Student: The target is a bacterial DUF4440 domain-containing protein: MHSDTVKQQLIQLEQLLVQPATRLSAELLNRYLADDFYEIGASGRCFGKADVLERQPTEAPPVITQQDFECRVLADGLAQLTYRATIQRADDNSPSYSVRSSLYRFDGEKWQMVFHQGTACNPF

The starting nanobody, numbered sequentially along its chain, is: EVQLVESGGGLVQPGRSLTLSCAASGFISRYNAVGWYRQAPGKQRELVAAIIFSDIVYADSVKGRFTISRDNAKNSIYLQMNSLRPEDTALYYCAAFNLPPVITYWGQGTQVTVSS

Co-folded model of the target and the binder:
Amino acid sequence: MHSDTVKQQLIQLEQLLVQPATRLSAELLNRYLADDFYEIGASGRCFGKADVLERQPTEAPPVITQQDFECRVLADGLAQLTYRATIQRADDNSPSYSVRSSLYRFDGEKWQMVFHQGTACNPF
Amino acid sequence: EVQLVESGGGLVQPGRSLTLSCAASGFISRYNAVGWYRQAPGKQRELVAAIIFSDIVYADSVKGRFTISRDNAKNSIYLQMNSLRPEDTALYYCAAFNLPPVITYWGQGTQVTVSS
Repeated sequence: MHSDTVKQQLIQLEQLLVQPATRLSAELLNRYLADDFYEIGASGRCFGKADVLERQPTEAPPVITQQDFECRVLADGLAQLTYRATIQRADDNSPSYSVRSSLYRFDGEKWQMVFHQGTACNPF
Repeated sequence: EVQLVESGGGLVQPGRSLTLSCAASGFISRYNAVGWYRQAPGKQRELVAAIIFSDIVYADSVKGRFTISRDNAKNSIYLQMNSLRPEDTALYYCAAFNLPPVITYWGQGTQVTVSS
């Protein structure tokens, strides 16, 4: 299995996990987020899987554009996906820009996101 | 961009079956993720069933009773609902997930009412 195959799988999972429909489903979130999931947002706020599961849906979810994906296989069953994100919120005409890092762990059946961090950056 | 139109809802007695259909504009095969969601009065919209890549996920409350399928040749998504219960009463929505861009497309919904 080539790292390009892992890269494509992880890009697809990263994109799935930001979908509004996924965020409405505890079943999908439970399947694709590890139980020990931890996140550091671009604003410095930290939260775990329970926080994601308790998050209330919004009437106007942000539009998220993701680009420049890179994938590093760090160990057997452990990979890092990095990319740049633009987030456009409905109540704000000024998009935010960040670089993102996610760690994924293979559990013998599927990949799950274990860690996500966003860091605010200059526009690109 | 895809438009989704649900059909097949109605009023049925408990224990009966219904098949919901979702007709898509454009090629539904281009979407790696499709699903059915429902919203009962006063409740949040919740997952019923989804096809995610090669993976099929069901809500615990419908496992063994409902079956999701897709037919790319007919450009459609289906939900077979067996052994219907009053708690299945809801507005049922079809969804398709585009990657990229990161967008969820929803239908307008079809009402299912299970009357005891």

Every structure and binding outcome here is predicted rather than measured.

What consequence does proline in place of the binder's Ile52 have for binding? This CDR2 isoleucine rests against the target's Leu16, Leu28 and Tyr32.

Tutor: Predicted binding becomes stronger, and this design becomes the parent for further replacements. Pro52 keeps only the Tyr32 contact, but the binder's Phe53 now reaches target Leu16, and its Tyr37 hydrogen-bonds to target Ser25. Proline may hold the loop in a shape that seats its neighbours better.

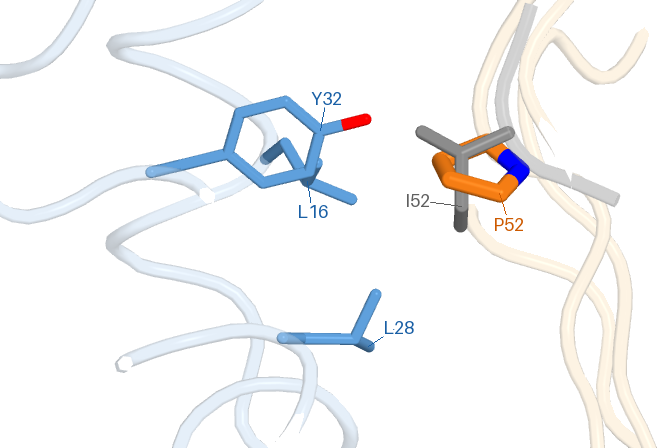
Proline (orange) in place of Ile52 (gray), with the target's Leu16, Leu28 and Tyr32 in blue. Here and below, any dashes link polar atoms that lie close in one sampled model; the text follows the consensus of the predictions, so the two can differ.

Student: Asp55, in CDR2, forms a salt bridge with target Arg31 and a hydrogen bond with target Tyr32. Suppose asparagine takes its place. What happens?

Tutor: Binding is predicted to weaken. Asn55 hydrogen-bonds to both partners, but a neutral amide cannot form the salt bridge, which suggests that the charge itself matters.

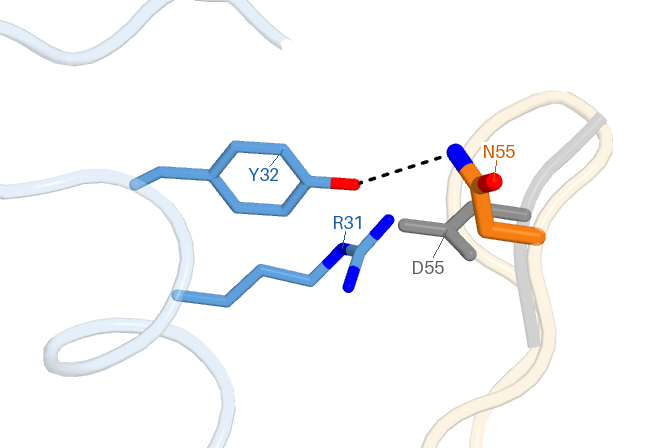
Asparagine in place of Asp55, beside target Arg31 and Tyr32.

Student: What happens when the binder carries isoleucine in place of Thr104? This CDR3 threonine hydrogen-bonds to target Gln19 and to the backbone of target Ala21, which it also lies against.

Tutor: Predicted binding deteriorates sharply, and no reliable bound arrangement emerges. Isoleucine is branched like threonine but larger and without a hydroxyl, so losing those hydrogen bonds is a likely cause.

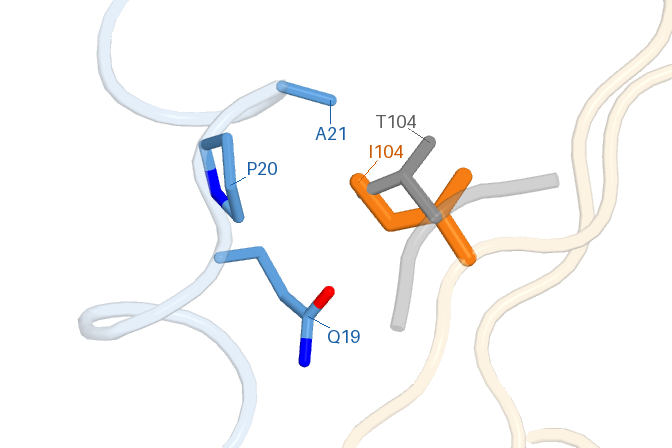
Isoleucine in place of Thr104, with target Gln19, Pro20 and Ala21.

Student: Ala33, in CDR1, only grazes target Leu16. Does glutamate in its place make this a weaker binder?

Tutor: Yes, far weaker in the prediction, which cannot place the binder with confidence. A long, charged side chain probably fits poorly so close to a hydrophobic leucine.

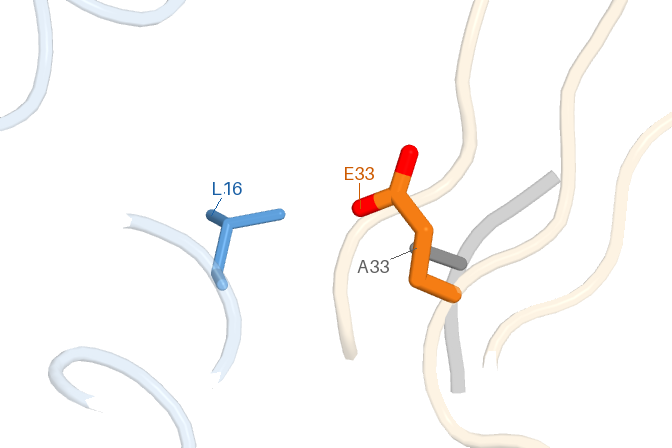
Glutamate in place of Ala33, near target Leu16.

Student: What follows from valine in place of Phe53 together with glutamate in place of Asp55? In the parent's CDR2, the ring covers target Gln12, Leu13 and Leu16, while the aspartate holds target Arg31 and Tyr32.

Tutor: Modelled binding becomes weaker. Glu55 keeps the salt bridge and hydrogen bond, whereas Val53 only skims the surface that the ring covers. That points toward lost packing, though the two replacements cannot be judged separately.

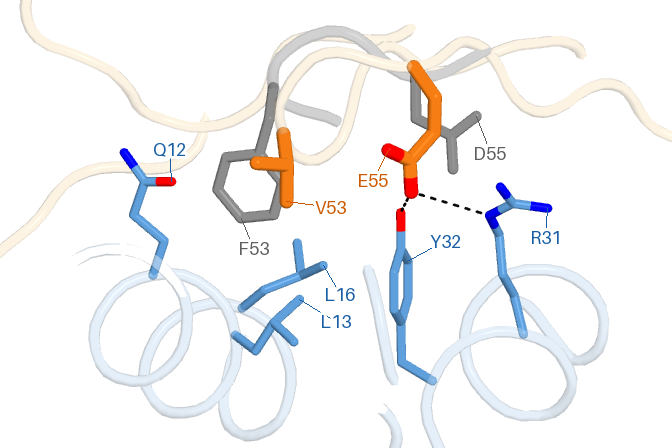
Valine in place of Phe53 and glutamate in place of Asp55, with target Gln12, Leu13, Leu16, Arg31 and Tyr32.

Student: Suppose the binder has alanine in place of Val57 and leucine in place of Phe97. The CDR2 valine touches target Glu27, Leu28 and Arg31, and the CDR3 phenylalanine touches target Leu16, Gln19 and Ala21.

Tutor: Binding is expected to weaken greatly, with no convincing complex. Both side chains shrink, possibly loosening two patches at once, but either could be responsible.

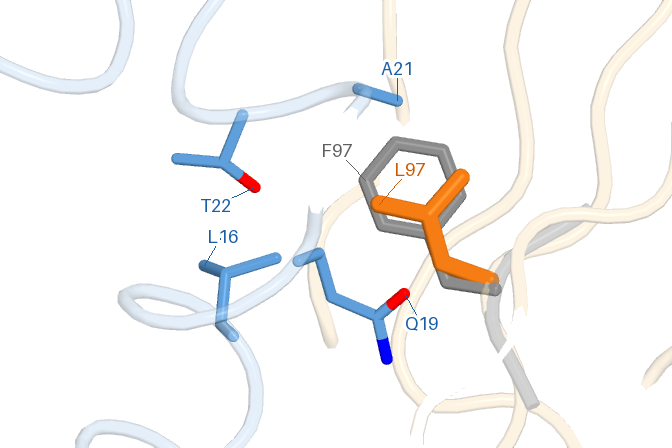
Leucine in place of Phe97, with target Leu16, Gln19, Ala21 and Thr22.

Student: What happens with just aspartate in place of Val57, against those same target residues, Glu27, Leu28 and Arg31?

Tutor: Predicted binding falls steeply, and the binder's position becomes uncertain. Although Arg31 is nearby, the carboxylate may be repelled by Glu27, and it would make a poor cover for Leu28.

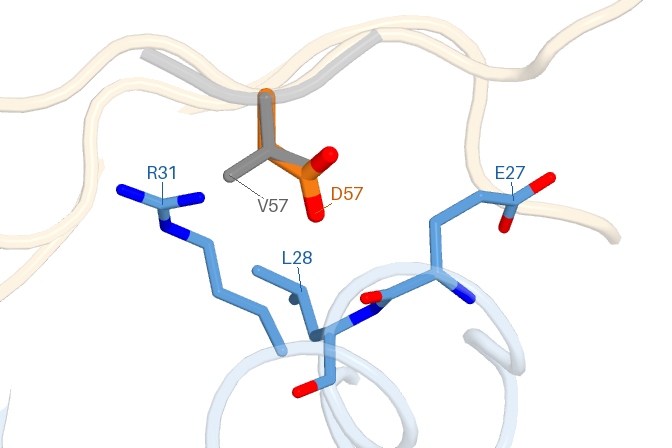
Aspartate in place of Val57, overlaid on the parent's pose, with target Glu27, Leu28 and Arg31.

Student: Does methionine in place of Asp55, the partner of target Arg31 and Tyr32, weaken the binder?

Tutor: Yes, by a wide margin in the prediction. Met55 hardly meets either residue, and a new hydrogen bond from binder Gln44 to target Gln56 does not compensate. Asparagine gives up the salt bridge, while methionine also gives up the hydrogen bonding, which plausibly explains the larger cost.

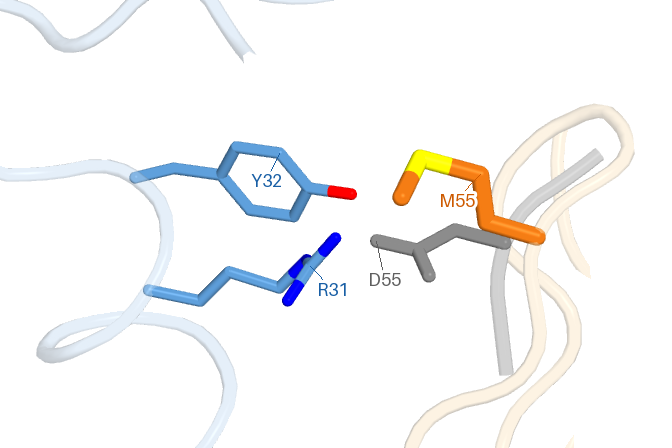
Methionine in place of Asp55, beside target Arg31 and Tyr32.

Student: What consequence does tyrosine in place of Phe97 have, where the ring meets target Leu16, Gln19 and Ala21?

Tutor: Computed binding becomes weaker. Tyr97 keeps Leu16 and Gln19 but loses Ala21, even as the binder gains contacts with target Gln12 and Gln56 elsewhere. The added hydroxyl may be awkward in this largely nonpolar spot.

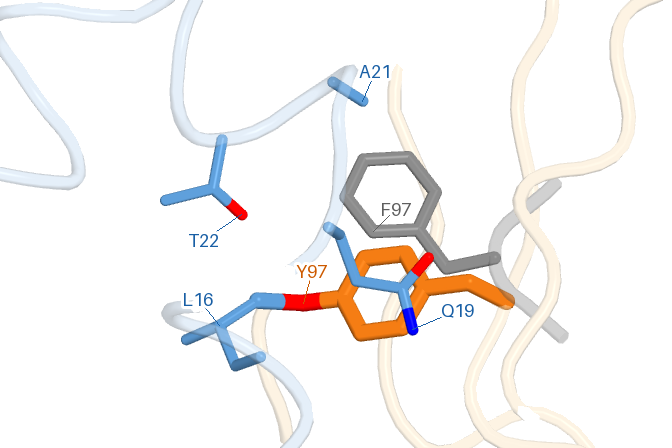
Tyrosine in place of Phe97, with target Leu16, Gln19, Ala21 and Thr22.

Student: Ala50, in CDR2, sits against target Leu28. Suppose valine takes its place. How does binding respond?

Tutor: Little change is predicted, so the parent stays. Val50 only brushes Leu28, which binder Leu47 now contacts, and binder Thr104 loses its hydrogen bond to target Gln19. The gains and losses may roughly cancel.

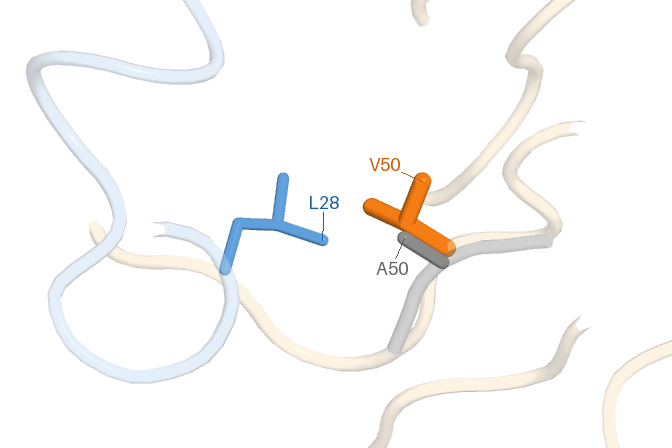
Valine in place of Ala50, beside target Leu28.

Student: What happens when the binder carries threonine in place of Phe97, over target Leu16, Gln19 and Ala21?

Tutor: Modelled binding deteriorates badly, leaving no trustworthy structure to inspect. Threonine is probably too short and too polar to fill the space of the ring.

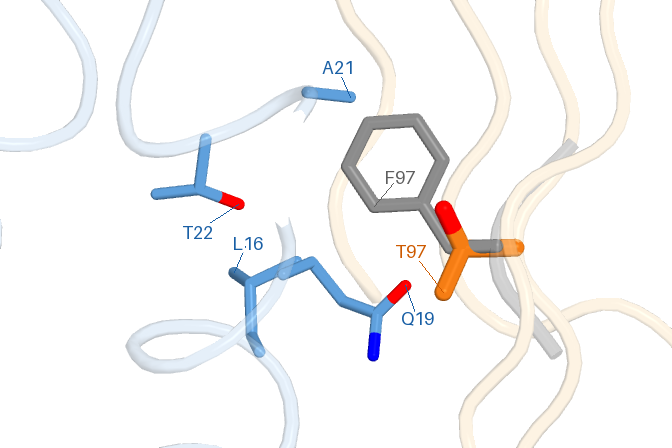
Threonine in place of Phe97, with target Leu16, Gln19, Ala21 and Thr22.

Student: Does histidine in place of Phe97, facing the same three target residues, make a weaker binder?

Tutor: Yes, it is predicted to be much weaker, again without a dependable placement. Histidine offers a ring, but a smaller and more polar one, so hydrophobic character seems to count for more than ring shape.

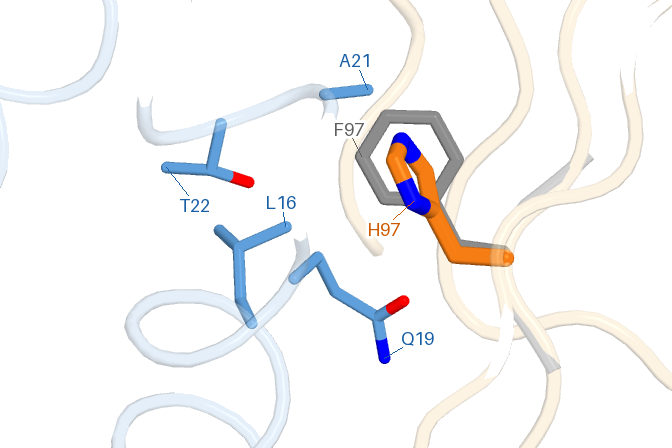
Histidine in place of Phe97, with target Leu16, Gln19, Ala21 and Thr22.

Student: What is the effect of threonine in place of Val57 plus proline in place of Asn98? The valine contacts target Glu27, Leu28 and Arg31, and the CDR3 asparagine hydrogen-bonds through its backbone to target Gln19.

Tutor: Predicted binding becomes far weaker, and the complex is poorly defined. Threonine brings a hydroxyl near Leu28, while proline restricts the backbone and removes its amide hydrogen. Either could do harm, and this design does not separate them.

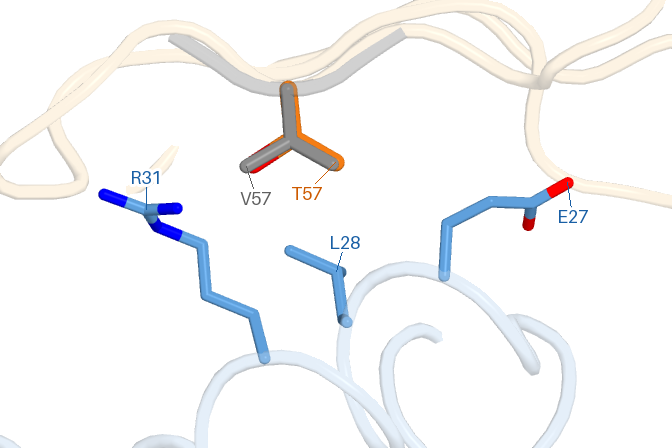
Threonine in place of Val57, overlaid on the parent's pose, with target Glu27, Leu28 and Arg31.

Student: Suppose leucine goes in place of Ala50, next to target Leu28. What happens then?

Tutor: Binding is expected to stay about level, and the parent keeps its alanine. Leu50 still touches Leu28, and binder Asn32 gains hydrogen bonds to the backbone of target Gln12 and Leu16. However, binder Tyr37 and Thr104 each lose a hydrogen bond. Extra bulk here appears to rearrange contacts without a net benefit.

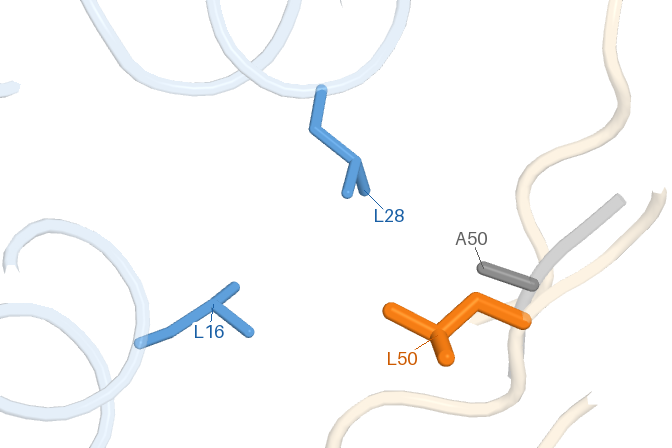
Leucine in place of Ala50, with target Leu16 and Leu28.

Student: What happens with lysine in place of Asn32 and methionine in place of Phe97? The CDR1 asparagine just grazes target Gln12, and the phenylalanine lies on target Leu16, Gln19 and Ala21.

Tutor: Predicted binding improves, and both replacements pass into the new parent. Lys32 still only grazes Gln12, and Met97 keeps Gln19 and Ala21. Binder Gln44 gains a hydrogen bond to target Gln56, while binder Tyr37 loses its bond to target Ser25. Flexible, nonpolar methionine may suit this site, but the contacts do not clearly explain the gain, and neither replacement can take the credit alone.

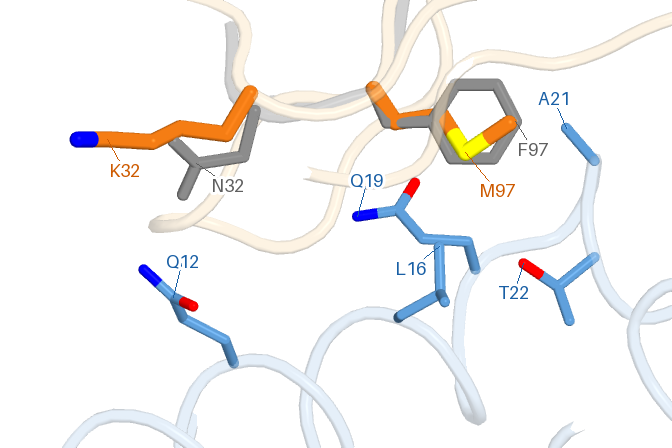
Lysine in place of Asn32 and methionine in place of Phe97, with target Gln12, Leu16, Gln19, Ala21 and Thr22.

Student: Pro101, in CDR3, has no lasting contact with the target. Does arginine in its place weaken the binder?

Tutor: No, the prediction is a stronger binder, which becomes the parent. Arg101 only brushes target Ile64, while binder Leu99 gains target Leu16 and binder Val102 loses target Gln19. With so little direct contact, the benefit may come from the loop settling differently without proline.

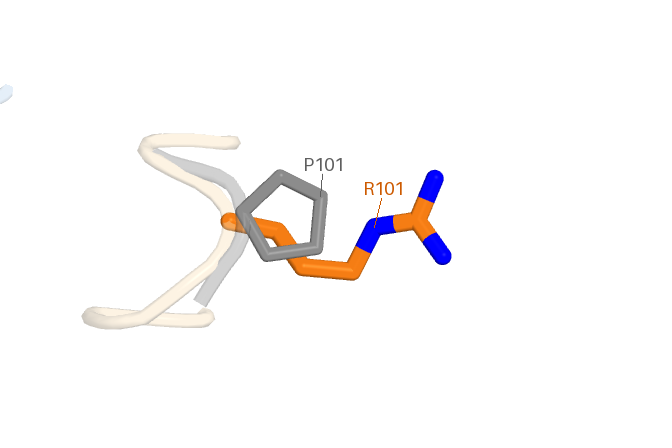
Arginine in place of Pro101, with no target residue close enough to be drawn.

Student: What consequence does glutamate in place of Val57 have? In this parent, the valine rests on target Glu27 and Leu28.

Tutor: Computed binding becomes much weaker, with no credible bound arrangement. As with aspartate, a negative charge beside Glu27 and over a leucine is the likely problem.

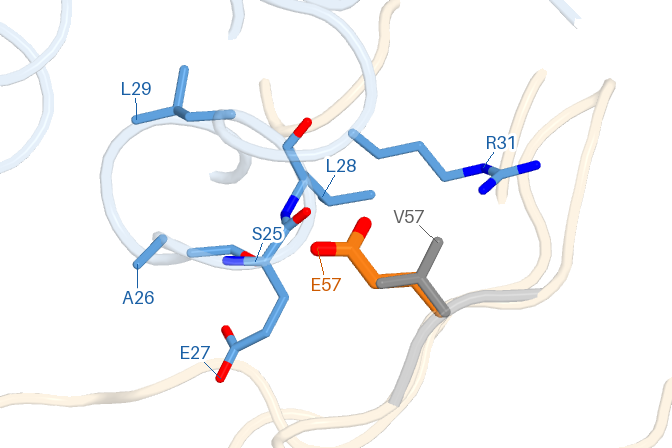
Glutamate in place of Val57, overlaid on the parent's pose, with target Ser25, Ala26, Glu27, Leu28, Leu29 and Arg31.

Student: Which design ranks highest overall?

Tutor: The one carrying Lys32, Pro52, Met97 and Arg101. Its interface is modelled with confidence, and its predicted binding is far better than that of the start. Its sequence is: EVQLVESGGGLVQPGRSLTLSCAASGFISRYKAVGWYRQAPGKQRELVAAIPFSDIVYADSVKGRFTISRDNAKNSIYLQMNSLRPEDTALYYCAAMNLPRVITYWGQGTQVTVSS

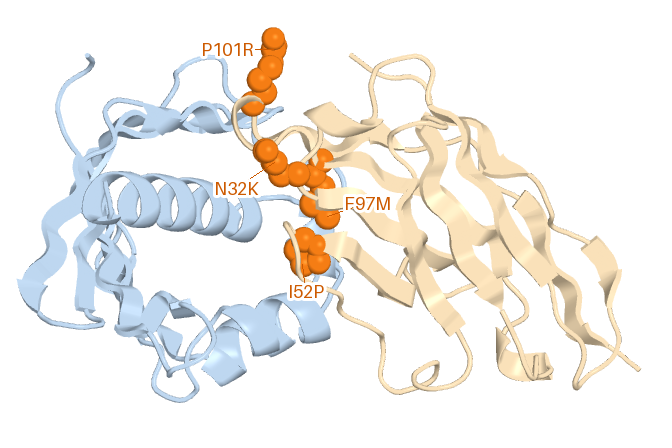
The whole final complex, with the target pale blue, the binder pale orange and the side chains that differ from the start as orange spheres.

Student: What does this target want from a binder?

Tutor: The predictions favor nonpolar cover for its helical surface around Leu16, Ala21 and Leu28, secured by a few polar anchors. On the binder, those anchors are Asp55, which pairs with target Arg31 and Tyr32, and Thr104, which hydrogen-bonds to target Gln19, as does the backbone of binder Asn98.

For the cover, they favor proline at binder position 52, valine at 57 and a sizeable nonpolar side chain at 97, either phenylalanine or, alongside Lys32, methionine. Phe53 also looks worth keeping, though that evidence comes from a paired replacement. The framework's Tyr37 and Trp106 add packing on target Ala21 and Leu24. Arginine is preferred to proline at binder position 101, while position 50 accepts alanine, valine or leucine about equally.

The predictions argue against removing the charge at binder position 55, trading the hydroxyl at 104 for bulk, putting an acidic residue at 33 or 57, or placing a polar group at 97.